Q: An arginine stands out from a helix at the edge of this site. What protein is it in, and what binder faces it?

A: The target is a fungal protein containing a 4-oxalocrotonate tautomerase-like domain, and the binder is a 68-residue, three-helix minibinder. All structures and binding changes here come from computation, not experiment.

Q: Take this as the target sequence: MPLMYLSYTEGTFTPDALNQVVDQITRDGISLEKLPLTPWVHSTTWVFAREYPRAQVFHGGKSTGARGFVALDINVIQGGYSAATKQELIKRVTDTVGKYGDLPTDEPRRVYVIIREVAESNWGFDGQTIDLEMLRNPPEDLKPL

And this as the starting binder: SSEREEMYGFNEDDLETAQGILSNLIGMLEAEEAAGVPKDAESYQEIAEDIEATQGQIAYVKKKLAAL

How does the starting interface look?

A: The arginine, target R27, forms a salt bridge with binder D14. The binder's second helix runs from there past target L32 to E88, its third covers target S82, K34 and L37, and its first reaches the target's C-terminal tail. Each mutant is compared with the parent, the best design so far.

Q: What do the binder replacements N24→D and V61→M do?

A: The mutant is predicted to bind more tightly and becomes the parent. In the second helix, N24 hydrogen-bonds to target E88; D24 accepts a like charge there but gains salt bridges to target K91 and R92. In the third, M61 rests against target L37, which valine only grazes. Either replacement could be responsible.

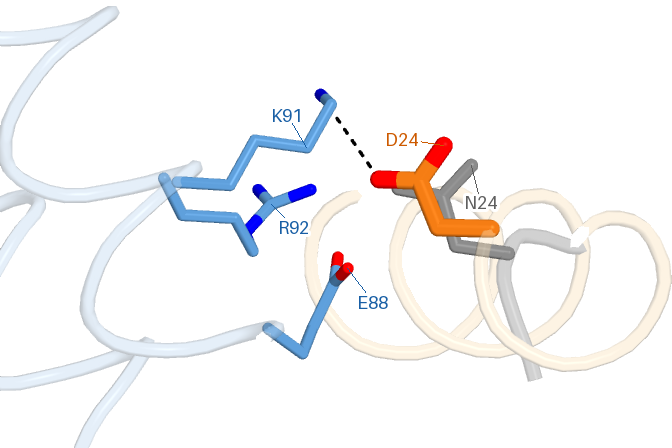
N24→D near target E88, K91 and R92, with the old side chain gray, the new one orange and target residues blue. Dashes in these pictures mark polar contacts in a single prediction; the text follows the consensus of the predictions, so the two can differ.

Q: And M28→N with T54→W?

A: Computed binding goes down sharply, and the binder has no reliable placement. M28 lies against target A84, Q87 and E88, while T54 just brushes target K34. Lost nonpolar surface or crowding by tryptophan could explain it.

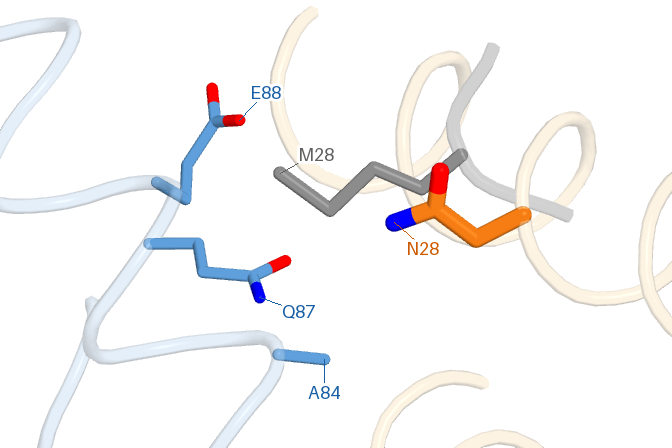
M28→N beside target A84, Q87 and E88.

Q: What about D14→E with D24→N?

A: This pair is predicted to impair binding. E14 keeps its charge and touches target R27, but the salt bridge disappears. N24 trades its bridges to target K91 and R92 for a hydrogen bond to E88. Both losses may count.

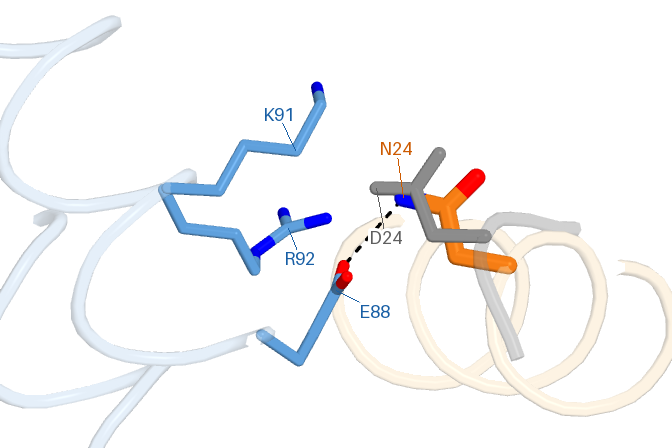
D24→N with target E88, K91 and R92.

Q: How do I21→L and E46→L fare?

A: The mutant is far inferior by the score, with no dependable pose. In the parent, I21 sits against target L32, E88 and R92, and E46 in the third helix touches target S82. Which replacement does the damage is unclear.

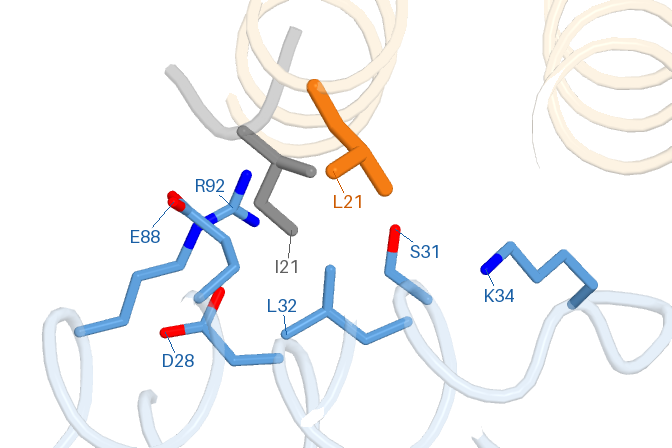
I21→L among target L32, E88 and R92.

Q: What happens with D14→R and Q57→N?

A: The modelled interface deteriorates greatly. R14 hydrogen-bonds to target H42 but puts a positive charge beside target R27, in place of a salt bridge. The shorter N57 touches target L37 and loses glutamine's hydrogen bond to the backbone of target S31.

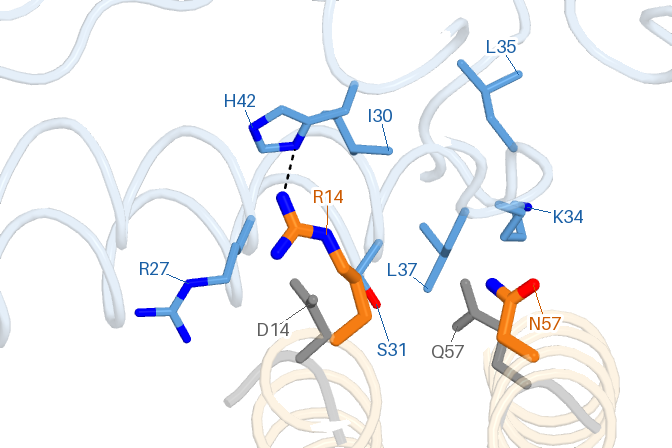
D14→R and Q57→N near target R27, S31, L37 and H42.

Q: And T17→Y with E46→I?

A: Predicted binding is much weaker, and the complex's arrangement is uncertain. T17 hydrogen-bonds to target Q24 and nestles against R27 and D28, where a ring may not fit. The glutamate beside target S82 is also gone, so the cause is ambiguous.

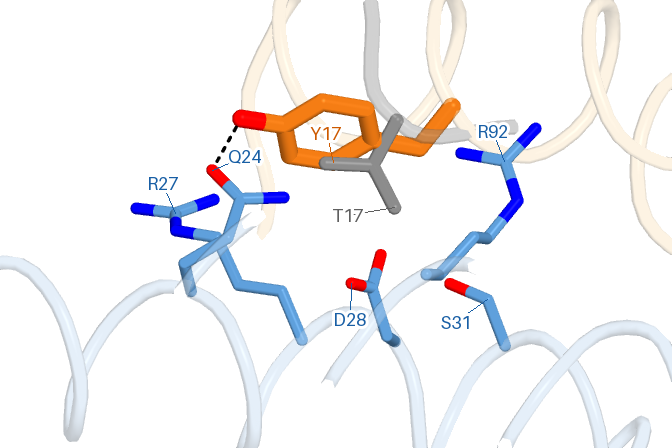
T17→Y beside target Q24, R27 and D28.

Q: What comes of G20→Q with I21→L?

A: Computed binding drops steeply. G20 skims target E88 and R92, whereas Q20 finds no lasting partner. The binder shifts, L21 keeps E88 but loses target L32 and R92, and binder N11 and D13 let go of target R27.

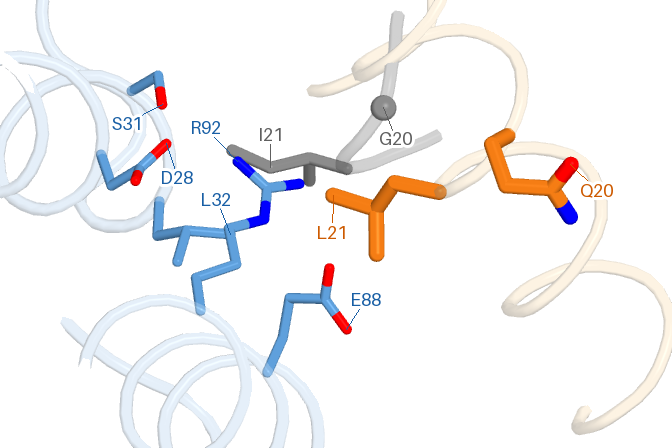
G20→Q and I21→L near target L32, E88 and R92.

Q: How about D14→N with E46→D?

A: The mutant is predicted to bind more weakly. Neutral N14 offers target R27 a hydrogen bond instead of a salt bridge. D46 stays acidic but loses touch with target S82, presumably because it is shorter.

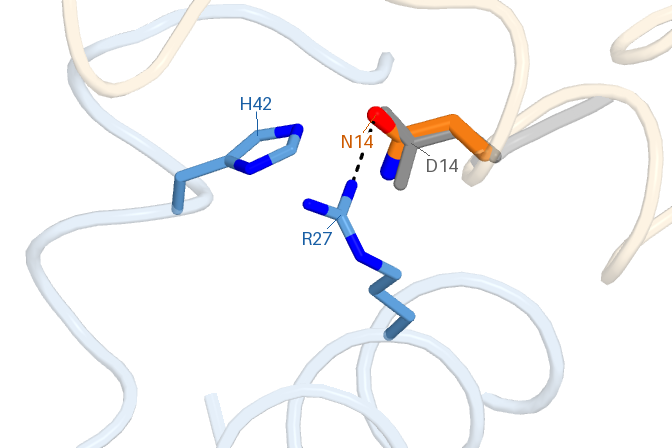
D14→N with target R27 and H42.

Q: And I21→L with M61→Q?

A: The modelled interface deteriorates badly. Yet L21 keeps isoleucine's neighbours and adds target S31, and the more polar Q61 still meets target L37, so the contacts do not explain it. Every mutant with L21 fares poorly, which suggests isoleucine's shape matters, though that replacement never appears alone.

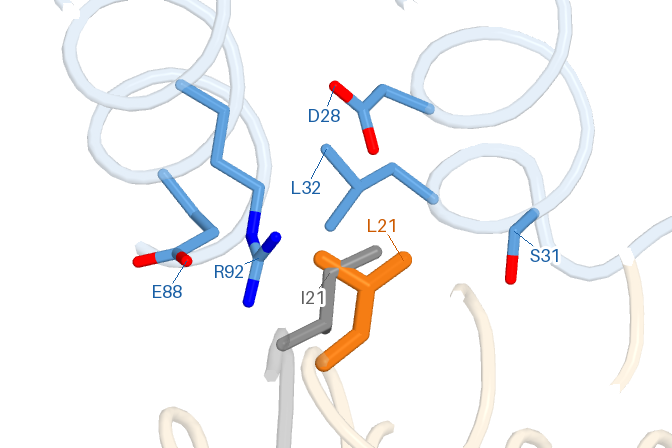
I21→L against target S31, L32, E88 and R92.

Q: What do F10→L and D50→E do?

A: Computed binding is about unchanged, and the parent stays. L10, in the loop after the first helix, covers target L37 as phenylalanine does. E50 preserves aspartate's salt bridge to target K34 and hydrogen bond to S82.

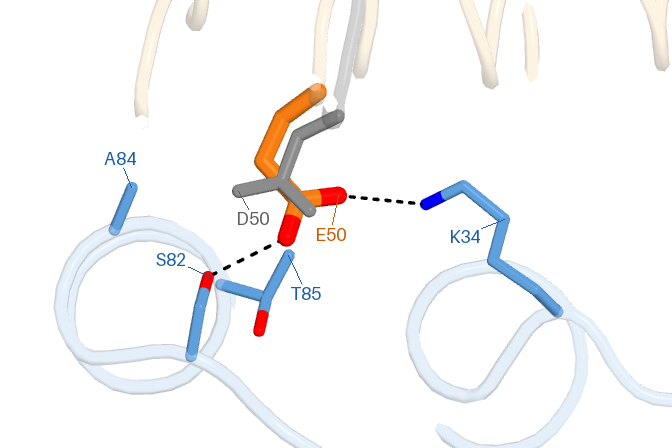
D50→E with target K34, S82 and T85.

Q: What about G20→S alone?

A: The mutant is level with the parent by the score and is not kept. Serine adds a hydrogen bond to target R92, but binder I21 loses target E88 and binder Q57 loses its bond to the target S31 backbone. These may cancel.

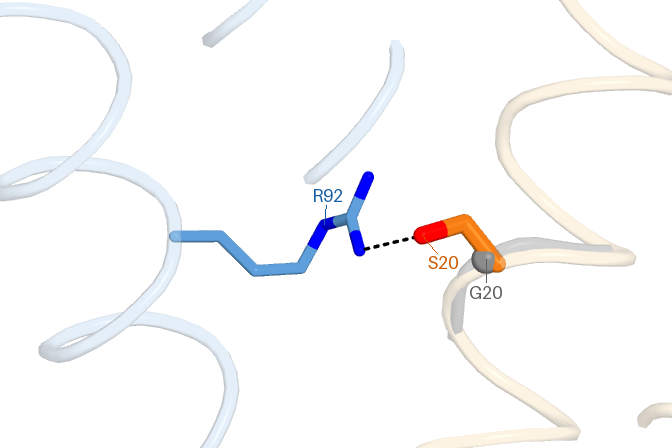
G20→S beside target R92.

Q: And F10→W with D24→N?

A: Computed binding goes down. W10 meets target L37 just as F10 does, with no new partner. N24 again gives up the salt bridges to target K91 and R92, the more visible loss.

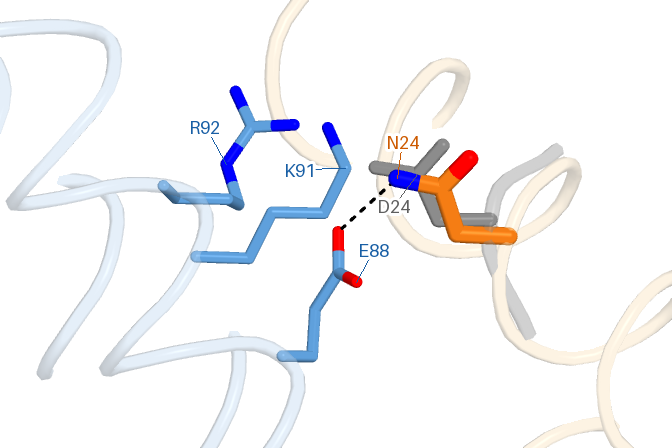
D24→N facing target E88, K91 and R92.

Q: What does E46→K do alone?

A: It is predicted to impair binding severely. Lysine loses the contact with target S82 and finds no other. That seems too little to explain the drop, but taken with the leucine, isoleucine and aspartate mutants, it suggests both glutamate's charge and its reach matter.

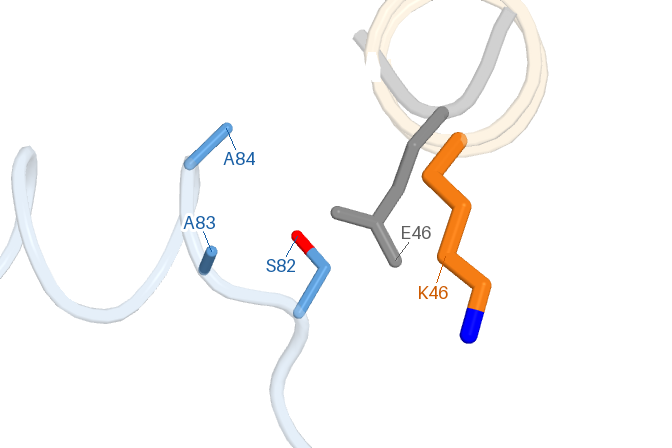
E46→K near target S82, A83 and A84.

Q: How do F10→Y and Q57→F fare?

A: The mutant is predicted to bind far more weakly. Y10 retains target L37. F57 spreads over target S31, K34 and L37, but its ring cannot hydrogen-bond to the S31 backbone. Covering that polar group without a partner may be costly.

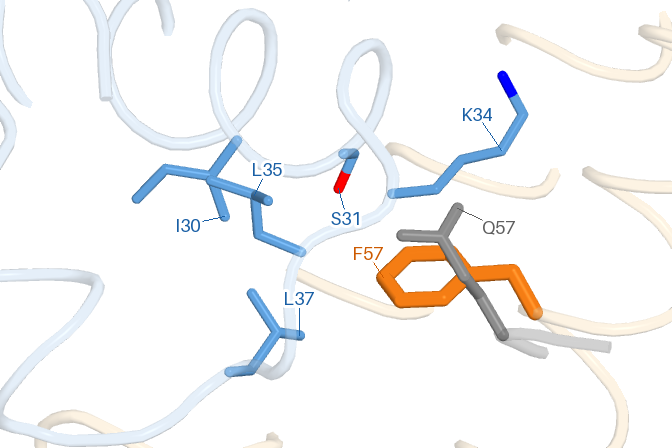
Q57→F against target S31, K34 and L37.

Q: And G9→A with G56→A?

A: The modelled interface improves, and this becomes the parent. Direct contacts hardly explain it: loop residue 9 only brushes target P39 either way, and residue 56 has no steady partner before or after. Alanine may stiffen the loop or stabilize the third helix. Nearby, binder E5 gains target P144, and binder Y8 gains target H42 and S43.

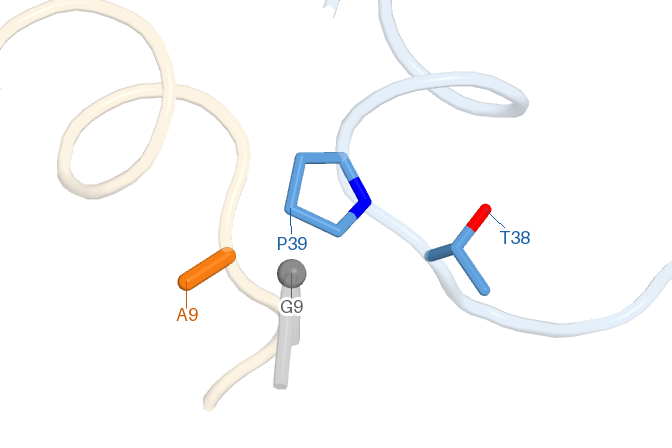
G9→A beside target T38 and P39.

Q: What about A18→L with D24→N?

A: The mutant is inferior by the score. L18 presses on target S31, which alanine scarcely reaches, and binder Q57 loses a hydrogen bond to that serine. N24 forfeits the bridge to target K91, the one this parent retains.

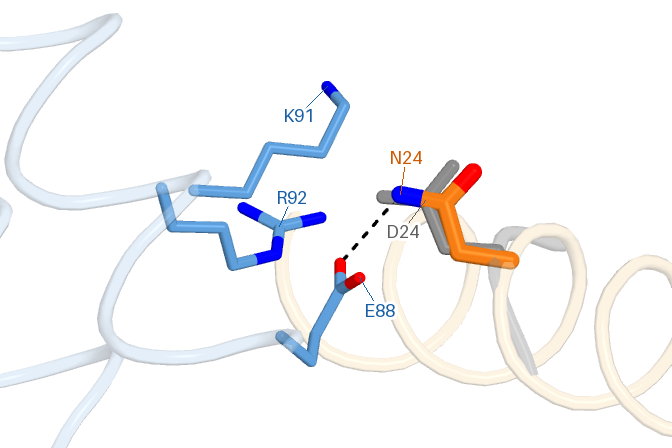
D24→N next to target E88, K91 and R92.

Q: And D14→N with A18→L?

A: Computed binding falls a long way. N14 reduces the salt bridge with target R27 to a hydrogen bond, and L18 now meets target L37 rather than S31. Binder Y8 also loses target P39 and H42, so the disturbance appears to spread.

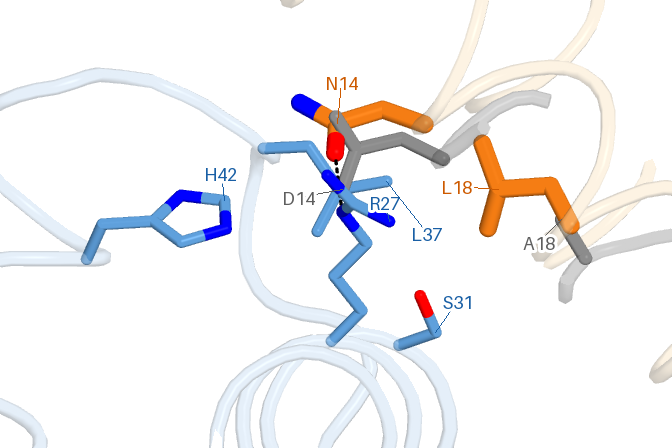
D14→N and A18→L near target R27, S31, L37 and H42.

Q: What does L25→Y do?

A: It is predicted to improve binding, giving a new parent. From the second helix, leucine only grazes target A84. Tyrosine lies against target K34, A84 and T85 and hydrogen-bonds to K34 and T85. A ring with a polar tip probably suits this partly polar patch.

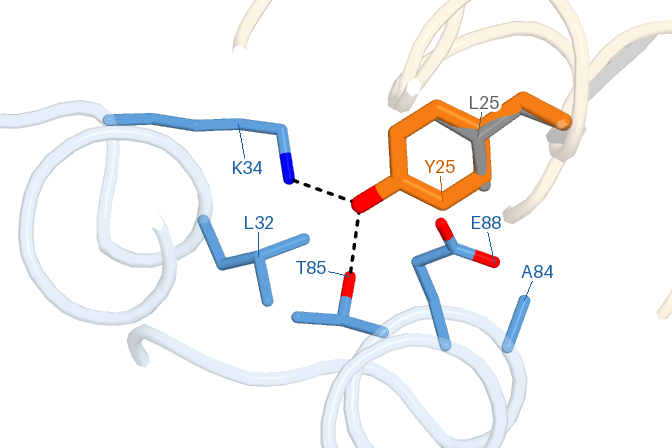
Y25 after L25→Y, with target K34, A84 and T85.

Q: And F10→I?

A: The mutant is predicted to bind more weakly. I10 still touches target L37, but binder Q57 loses a hydrogen bond to target S31 and binder M28 leaves target Q87. Branching near the backbone may suit this loop poorly, though the contacts cannot confirm that.

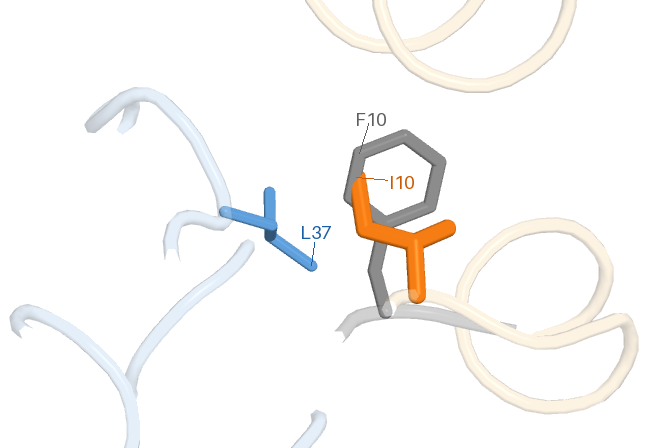
F10→I beside target L37.

Q: Which design is best overall?

A: The one carrying G9→A, N24→D, L25→Y, G56→A and V61→M. It is far superior to the start by the score, and its interface is confidently predicted.

Its sequence is: SSEREEMYAFNEDDLETAQGILSDYIGMLEAEEAAGVPKDAESYQEIAEDIEATQAQIAYMKKKLAAL

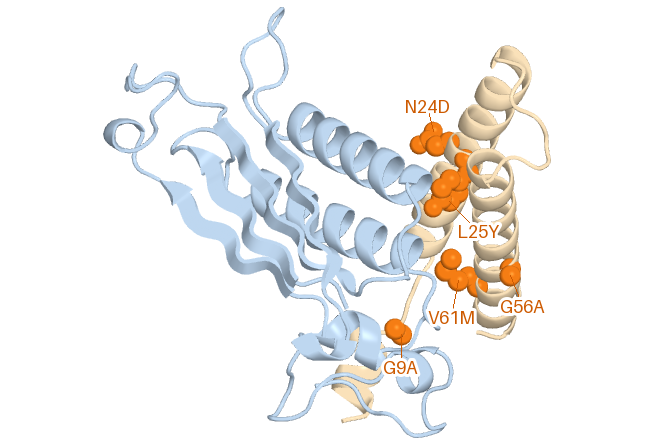
The final complex, with the target pale blue, the binder pale orange and side chains that differ from the start as orange spheres.

Q: What does this target want from a binder?

A: The predictions favor acids facing its basic residues: binder D14 at R27, D24 at K91, and aspartate or glutamate at 50 against K34. They also favor E46 beside target S82, Y25 against target K34 and T85, and Q57 bonding to target S31. Nonpolar cover comes from I21 at target L32, M28 at target A84, and F10 and M61 at target L37, while Y8 lies over target P39 and P144. Alanines at 9 and 56 are favored as a pair.

Lysine at 46 and isoleucine at 10 are each disfavored alone. On weaker evidence from paired replacements, avoid changing D14, D24 or Q57, leucine at 18 or 21, asparagine at 28, and large rings at 17 or 54.